# Side-chain changes in a nanobody modelled against an HxlR-type protein

A lone phenylalanine, set on a helix amid arginines and a lysine, distinguished the site considered here. The target was an HTH hxlR-type domain-containing protein from Chloroflexota, and the binder was a 126-residue nanobody.

Target sequence: MPEACATTPMGRAIRLIGDAWILLIIINLLRGPKRFNELQAFMGHISSKTLTQRLRVLEEMGFVQRRAFLEIPPRVEYHLTEKGQEFGEVIAAIEQFAQKNLSGLVEATKTGEPL

Starting nanobody sequence: QVQLQESGGGLVQAGGSLRLSCAASGSLSSDSEMGWYRQAPGKEREFVAGILSSGVTNYADSVKGRFTISRDNAKNTVYLQMNSLKPEDTAVYYCAVFQDHRGDDVPEDEDDMDYWGQGTQVTVSS

The predicted pose of the binder on its target:
Amino acid sequence: MPEACATTPMGRAIRLIGDAWILLIIINLLRGPKRFNELQAFMGHISSKTLTQRLRVLEEMGFVQRRAFLEIPPRVEYHLTEKGQEFGEVIAAIEQFAQKNLSGLVEATKTGEPL
Amino acid sequence: QVQLQESGGGLVQAGGSLRLSCAASGSLSSDSEMGWYRQAPGKEREFVAGILSSGVTNYADSVKGRFTISRDNAKNTVYLQMNSLKPEDTAVYYCAVFQDHRGDDVPEDEDDMDYWGQGTQVTVSS
């Protein structure tokens, strides 16, 4: 990605959309809150370190919020903020493109959802 | 930066007990996992036990029922109480930290760990 585009809103968007882990997190959270291990399971072979780092970026940018619940054992869930929900239109466009142009590919995601 | 210092290792007869301690200094996250790994001569390092700041624990099957991990969040110190020791427990025991863990389960993969201690030798004689 060109350095000149990195400081614009479009450049920042391209960096987010160009990260498969970020998109997969968003796709899963659009379906409702998820625990860390639920995200990890849906995303295949992502390490705990990588998933933690990507969730931290999304929290810092205000797209994702971490919620802790008092129970035994303690439960933590992640959910999209109102700002994060706005990714829904982007994901819908990707899904439409994938359905139209990529439906014959055998390496479709493990989520069972069209991409 | 986090520095880890293990203590409490030594020589003990089979059936005996030892208590390991690991004090963390520096900028330990409130959401950290602290844990113990061990490496016997000629073997790969393996997970022993881990604990989240919330108190959630996990143990390797080979040590369940014999080892107990605990944590003092105020002192940033993790402990491993090792009872009913066997010669198979002979290894260098390493303290490790996974900083800012965002999950509620204890990960076991050593490649996720951010910081390591220098290790303390535990030798169990038969």
């Amino acid at each position: 990605m060109p350095e000149a585009c990195a400081t614009t809103p479009m450049g920042r968007a391209i960096r987010l959309i160009g990260d498969a882990w970020i998109l997969l997190i968003i796709i899963n959270l659009l379906r409702g809150p998820k625990r860390f291990n639920e995200l990890q399971a849906f995303m295949g072979h992502i390490s705990s370190k990588t998933l933690t780092q990507r969730l931290r970026v999304l929290e810092e940018m205000g797209f994702v919020q971490r919620r802790a619940f008092l129970e035994i054992p303690p439960r933590v869930e992640y959910h999209l903020t109102e700002k994060g929900q706005e990714f829904g239109e982007v994901i819908a466009a990707i899904e439409q493109f994938a359905q139209k142009n990529l439906s014959g590919l055998v390496e479709a995601t493990k989520t069972g959802e069209p991409l | 930066q986090v520095q880890l210092q293990e203590s409490g290792g030594g020589l003990v007869q089979a059936g005996g007990s030892l208590r390991l301690s690991c004090a963390a200094s520096g900028s330990l996250s409130s959401d950290s996992e602290m844990g113990w790994y061990r490496q016997a001569p000629g073997k790969e390092r393996e997970f022993v036990a881990g604990i989240l700041s919330s108190g959630v624990t996990n143990y390797a099957d080979s040590v369940k029922g014999r080892f107990t991990i605990s944590r003092d969040n105020a002192k940033n110190t993790v402990y491993l109480q090792m009872n009913s020791l066997k010669p198979e427990d002979t290894a260098v025991y390493y303290c490790a930290v996974f900083q800012d863990h965002r999950g509620d389960d204890v990960p076991e993969d050593e490649d996720d760990m951010d910081y390591w201690g220098q290790g303390t030798q535990v030798t169990v004689s038969s």

All structures and effects on binding were inferred by computation, and none was observed experimentally. Residues were numbered sequentially along each chain rather than by an antibody scheme. Every mutation was made in the binder, on the running best, which at first was the starting design.

## Trial 1: F98→Y

F98→Y, placed in the starting design, shifted predicted binding unfavorably and was dropped. It added a hydroxyl to an aromatic ring in CDR3. Neither design could be placed reliably on the target, so no contacts explained the difference.

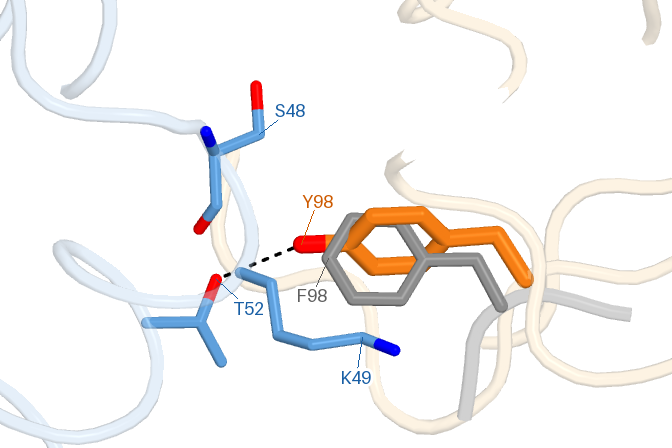
F98→Y beside target S48, K49 and T52, with the old side chain gray, the new one orange and target residues blue. In every panel, a dashed line is a polar contact in that particular model; the text counts only contacts that most of the models share.

## Trial 2: D112→S

Versus the running best, D112→S was predicted to bind better, and it was carried forward. A well-defined pose emerged, in which this CDR3 serine hydrogen-bonded to the backbone of target S48 and K49 and rested against K49. A small, neutral hydroxyl probably suited this close approach to the helix better than a carboxylate did.

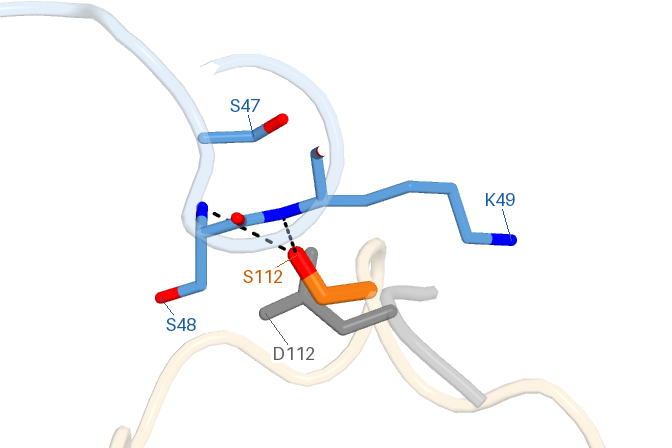
D112→S with target S47, S48 and K49.

## Trial 3: P107→D

The P107→D variant's computed affinity appeared lower than that of the running best, so proline stayed. This CDR3 residue had lain against target S48, and with aspartate the pose became uncertain. Lost rigidity or an extra charge in an already acidic loop could have been responsible.

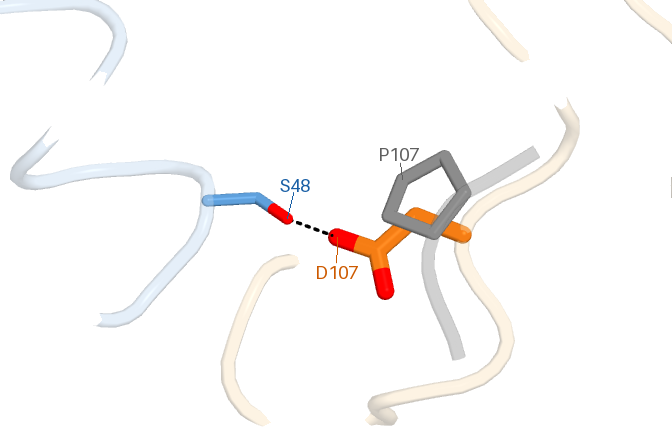
P107→D next to target S48.

## Trial 4: D100→W and D104→H

The predicted affinity of the variant with D100→W and D104→H came out far behind the running best, and both were discarded. In CDR3, D100 had only grazed target T52 and R56. Binder D104 had formed a salt bridge with target R35, contacted R75 and V76, and hydrogen-bonded to the V76 backbone. No dependable pose remained. Losing that network was a plausible cause, but the two mutations were not separated.

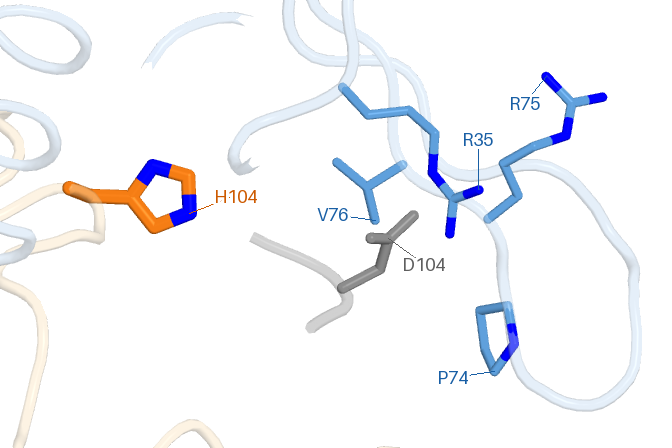
D104→H, overlaid on the earlier design's pose, with target R35, P74, R75 and V76.

## Trial 5: S54→V

The predicted binding outlook for S54→V was likely neutral, and serine was retained. In CDR2, valine turned a marginal contact with target P74 into nonpolar packing, which apparently added little.

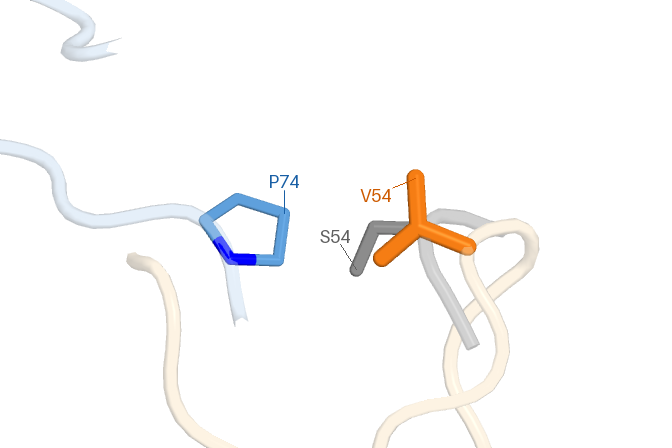
S54→V beside target P74.

## Trial 6: H101→Y

The H101→Y variant was predicted to bind the target better and became the running best. Both rings at this CDR3 position lay against target F36, but tyrosine may have offered it a better aromatic surface.

The surrounding loop also adjusted. Binder R102 gained contact with target F36, and its backbone exchanged a hydrogen bond to target R66 for one to T52. Binder D105 and P107 lost their packing against target N37 and S48, respectively.

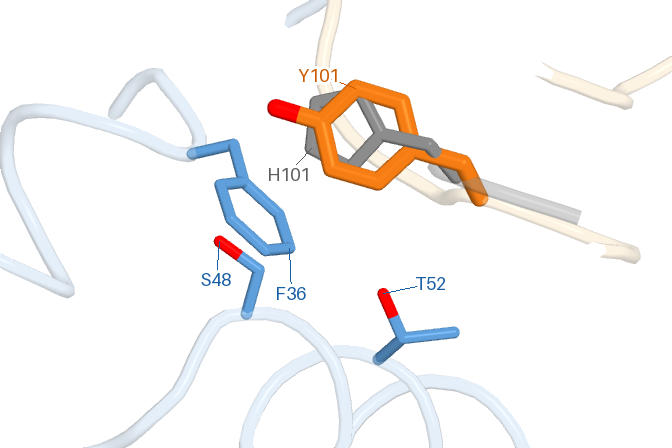
H101→Y with target F36, S48 and T52.

## Trial 7: D104→T

D104→T, placed in the running best, shifted predicted binding very unfavorably and was rejected. The aspartate had paired with target R35 and engaged the strand at R75 and V76, whereas the variant had no reliable placement. Neutral, branched threonine presumably could not replace a carboxylate that served both an arginine and a backbone hydrogen bond.

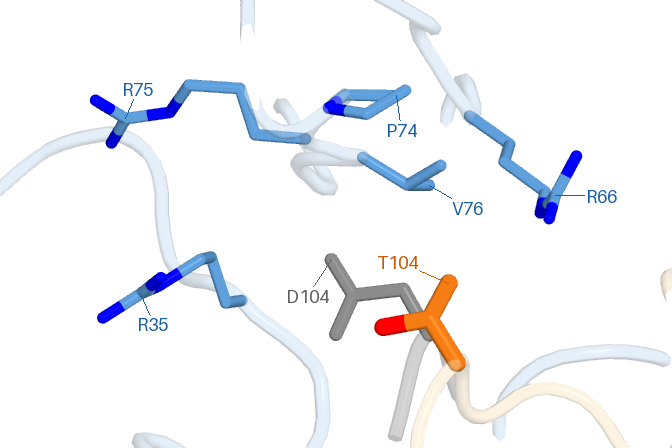
D104→T among target R35, R66, P74, R75 and V76.

## Trial 8: S54→F and G103→M

Versus the running best, S54→F with G103→M was predicted to bind far worse, and neither was kept. Binder S54 in CDR2 had brushed target P74, and binder G103 in CDR3 had brushed target F36. With both enlarged, the pose was unresolved. Methionine may have crowded the loop or disturbed a turn that needed glycine, although the new phenylalanine could also have been at fault.

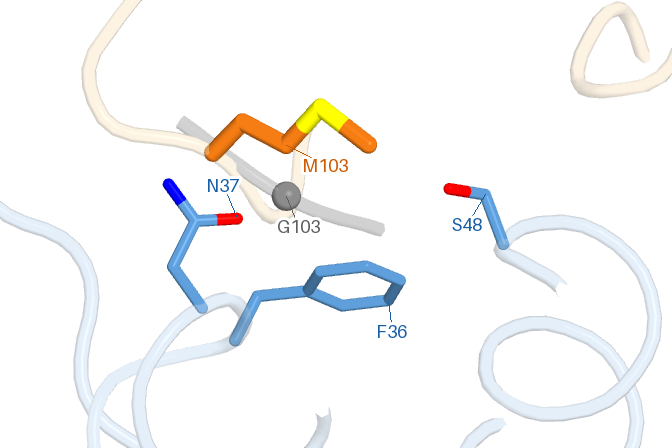
G103→M near target F36, N37 and S48.

## Trial 9: R102→Y

The R102→Y variant's computed affinity appeared higher than that of the running best, and it was adopted. This CDR3 arginine had formed a salt bridge with target E59 but sat close to the like charges of target R56 and R66. Tyrosine hydrogen-bonded to E59, preserved the contacts with target F36, T52 and R56, and added packing against L55 and Y78. Its backbone still bonded to target T52 and Y78. Relief of repulsion and fuller packing probably outweighed the lost salt bridge.

Elsewhere, binder S54, V56 and D105 settled against target P74, P73 and N37, respectively, while binder D104 lost contact with target R75.

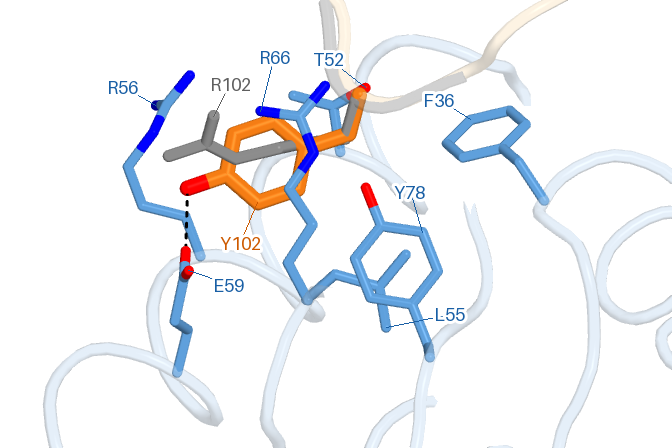
R102→Y among target F36, T52, L55, R56, E59, R66 and Y78.

## Trial 10: D109→F

The predicted binding outlook for D109→F was strongly negative, and aspartate stayed. This CDR3 residue had hydrogen-bonded to both the backbone and the side chain of target S48. A phenyl ring could make neither bond, which may explain why the variant found no settled pose.

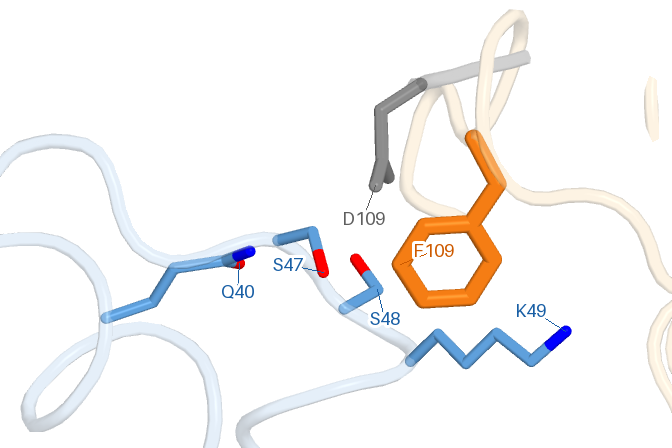
D109→F, overlaid on the earlier design's pose, with target Q40, S47, S48 and K49.

## Trial 11: D104→S

The D104→S variant was predicted to bind the target far worse and was discarded. Aspartate had linked target R35 and the V76 backbone, and without it the binder could not be positioned with confidence. Since small, unbranched serine fared poorly too, the missing carboxylate seemed a likelier cause than crowding.

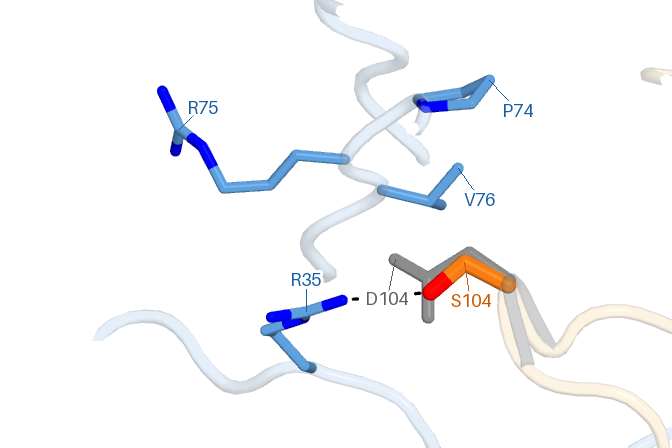
D104→S with target R35, P74, R75 and V76.

## Trial 12: D100→L

D100→L, placed in the running best, shifted modelled binding sharply for the worse and was dropped. The backbone of binder D100 had hydrogen-bonded to target R56, and the variant lacked a clear pose. Leucine could in principle make the same bond, so that contact did not explain the loss. An acid may have been favored near the arginine, or may have helped shape the loop.

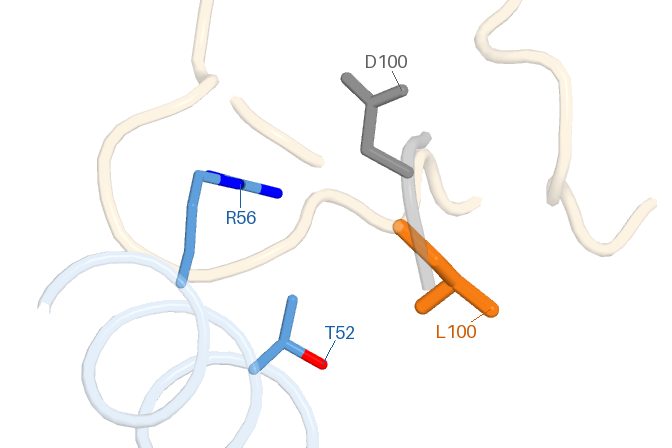
D100→L, overlaid on the earlier design's pose, with target T52 and R56.

## Trial 13: D31→G

Versus the running best, D31→G was predicted to bind about equally well, and it was not adopted. The CDR1 aspartate had only skimmed target R66, and glycine made no lasting contact, so little appeared to be lost.

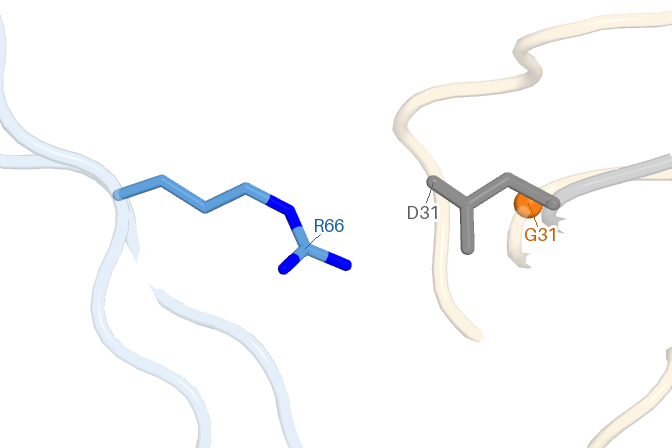
D31→G beside target R66.

## Trial 14: D100→E and P107→S

With D100→E and P107→S together, computed affinity appeared higher than that of the running best, and both were carried forward. Binder E100 formed a salt bridge with target R56 in place of the backbone hydrogen bond, while S107, like the proline, only grazed target S48. Binder Y101 and D109 gained packing against target S48, and binder Y102 against target R66. The contacts of binder S54, V56 and D105 acquired in trial 9 disappeared. The salt bridge or a more pliable loop could have helped, but neither mutation was tested alone.

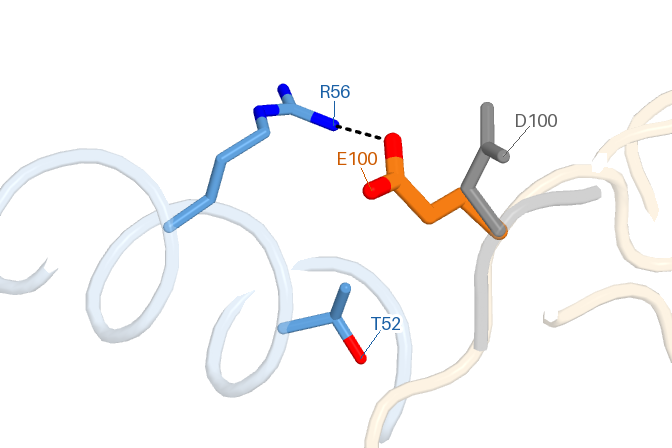
D100→E with target T52 and R56.

## Trial 15: E100→D and Y102→R

The predicted affinity of the variant with E100→D and Y102→R came out behind the running best, which was retained. Binder D100 also formed a salt bridge with target R56 here, so that pairing did not require glutamate. Binder R102 paired with target E59 but gave up packing against L55, R66 and Y78 and brought positive charge back beside R56 and R66. Binder Y101 also lost contact with target S48. In light of trial 9, the arginine was the likelier cause.

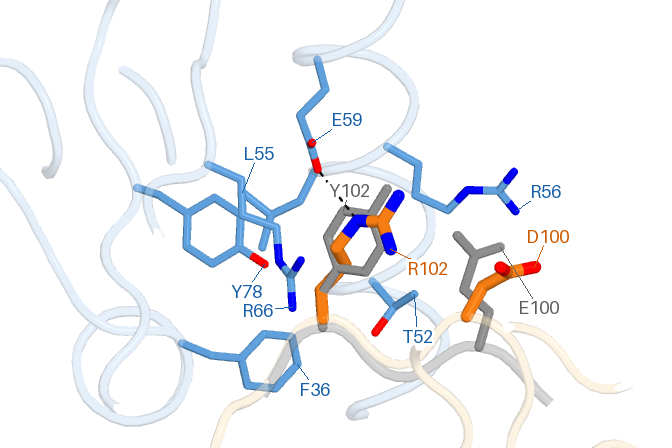
Y102→R and E100→D among target F36, T52, L55, R56, E59, R66 and Y78.

## Trial 16: D104→G

The predicted binding outlook for D104→G was strongly negative, and it was rejected. Glycine made only a glancing contact with target F36. The salt bridge to target R35, the packing against R75 and V76 and the bond to the V76 backbone all vanished, supporting the view that the aspartate anchored the loop.

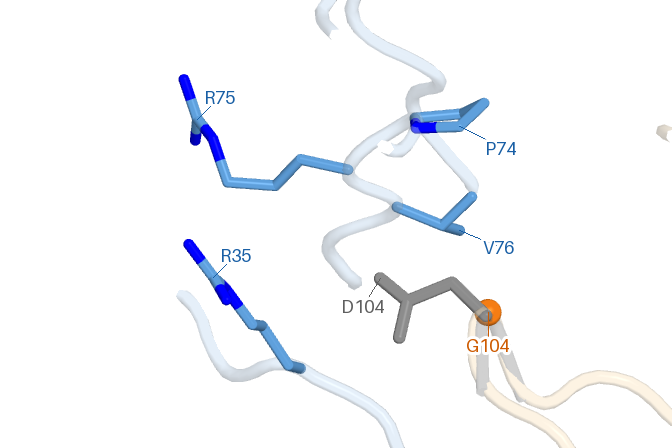
D104→G with target R35, P74, R75 and V76.

## Trial 17: Y101→H and Y102→R

The variant with Y101→H and Y102→R was predicted to bind the target far worse and was set aside. Histidine still met target F36 but no longer S48. Arginine paired with target E59, lost packing against L55, R56 and Y78, and lay near the positive charge of R66. Binder D109 gained contact with target S47, while a salt bridge that binder D31 had by then formed with target R66 was lost. The decline agreed with the separate gains from each tyrosine in trials 6 and 9.

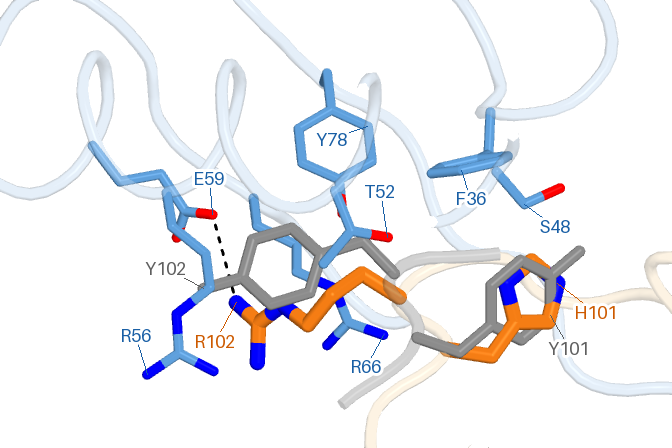
Y102→R and Y101→H among target F36, S48, T52, R56, E59, R66 and Y78.

## Trial 18: Y101→R and D109→Y

Y101→R and D109→Y, placed together in the running best, shifted predicted binding very unfavorably, and neither was kept. Binder Y101 had rested against target F36 and S48, and binder D109 had hydrogen-bonded to that same serine. The variant had no trustworthy pose. Added positive charge near a basic surface and a bulky ring in place of the acid were both plausible causes.

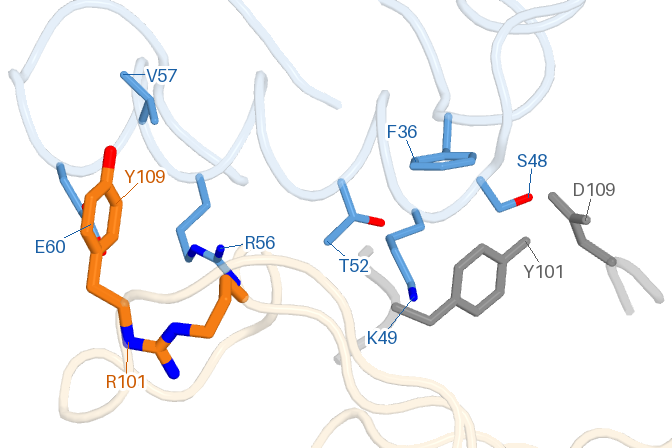
D109→Y and Y101→R, overlaid on the earlier design's pose, with target residues including F36, S48, K49, T52 and R56.

## The design with D100→E, H101→Y, R102→Y, P107→S and D112→S

The best design overall arose in trial 14. It had a confidently modelled interface and was predicted to bind far better than the starting nanobody.

Final sequence: QVQLQESGGGLVQAGGSLRLSCAASGSLSSDSEMGWYRQAPGKEREFVAGILSSGVTNYADSVKGRFTISRDNAKNTVYLQMNSLKPEDTAVYYCAVFQEYYGDDVSEDEDSMDYWGQGTQVTVSS

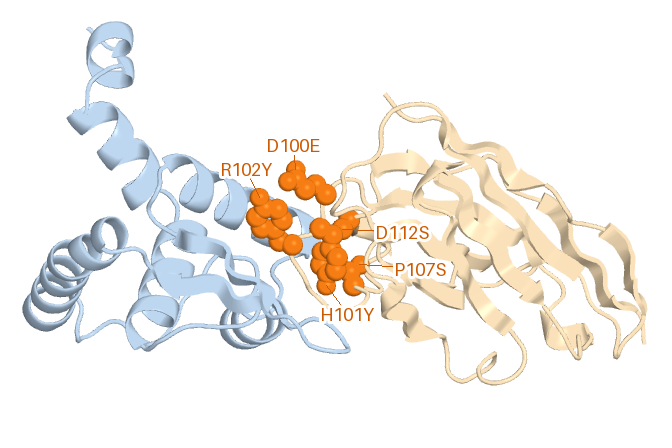
The whole final complex, with the target pale blue, the binder pale orange and side chains that differ from the start as orange spheres.

## What the target favored in a binder

The predictions favored a CDR3 with aromatic residues at its center and acids around them. Binder Y101 and Y102 both met target F36, and Y102 extended across target T52, L55, R56, R66 and Y78 while hydrogen-bonding to E59. Aspartate was strongly preferred at binder position 104, where it joined target R35 to the V76 backbone, and an acid was preferred at position 100, facing target R56.

Around target S48 and K49, the models favored compact hydrogen-bonding side chains, namely binder D109 and S112. Binder F98 lay against the same pair, and binder D114, which was never varied, formed a salt bridge with target K49. Outside CDR3, binder D31 paired with target R66 and binder V56 touched target P74, although single mutations in CDR1 and CDR2 had made little difference.

The predictions argued against replacing the acids at binder positions 100, 104 and 109 with uncharged side chains, and against arginine at 102, beside the target's own arginines. They also disfavored tyrosine at 98, aspartate at 107 or 112, and enlarging 54 and 103 together. Even on this basic surface, negative charge appeared useful only where it had a suitably placed partner.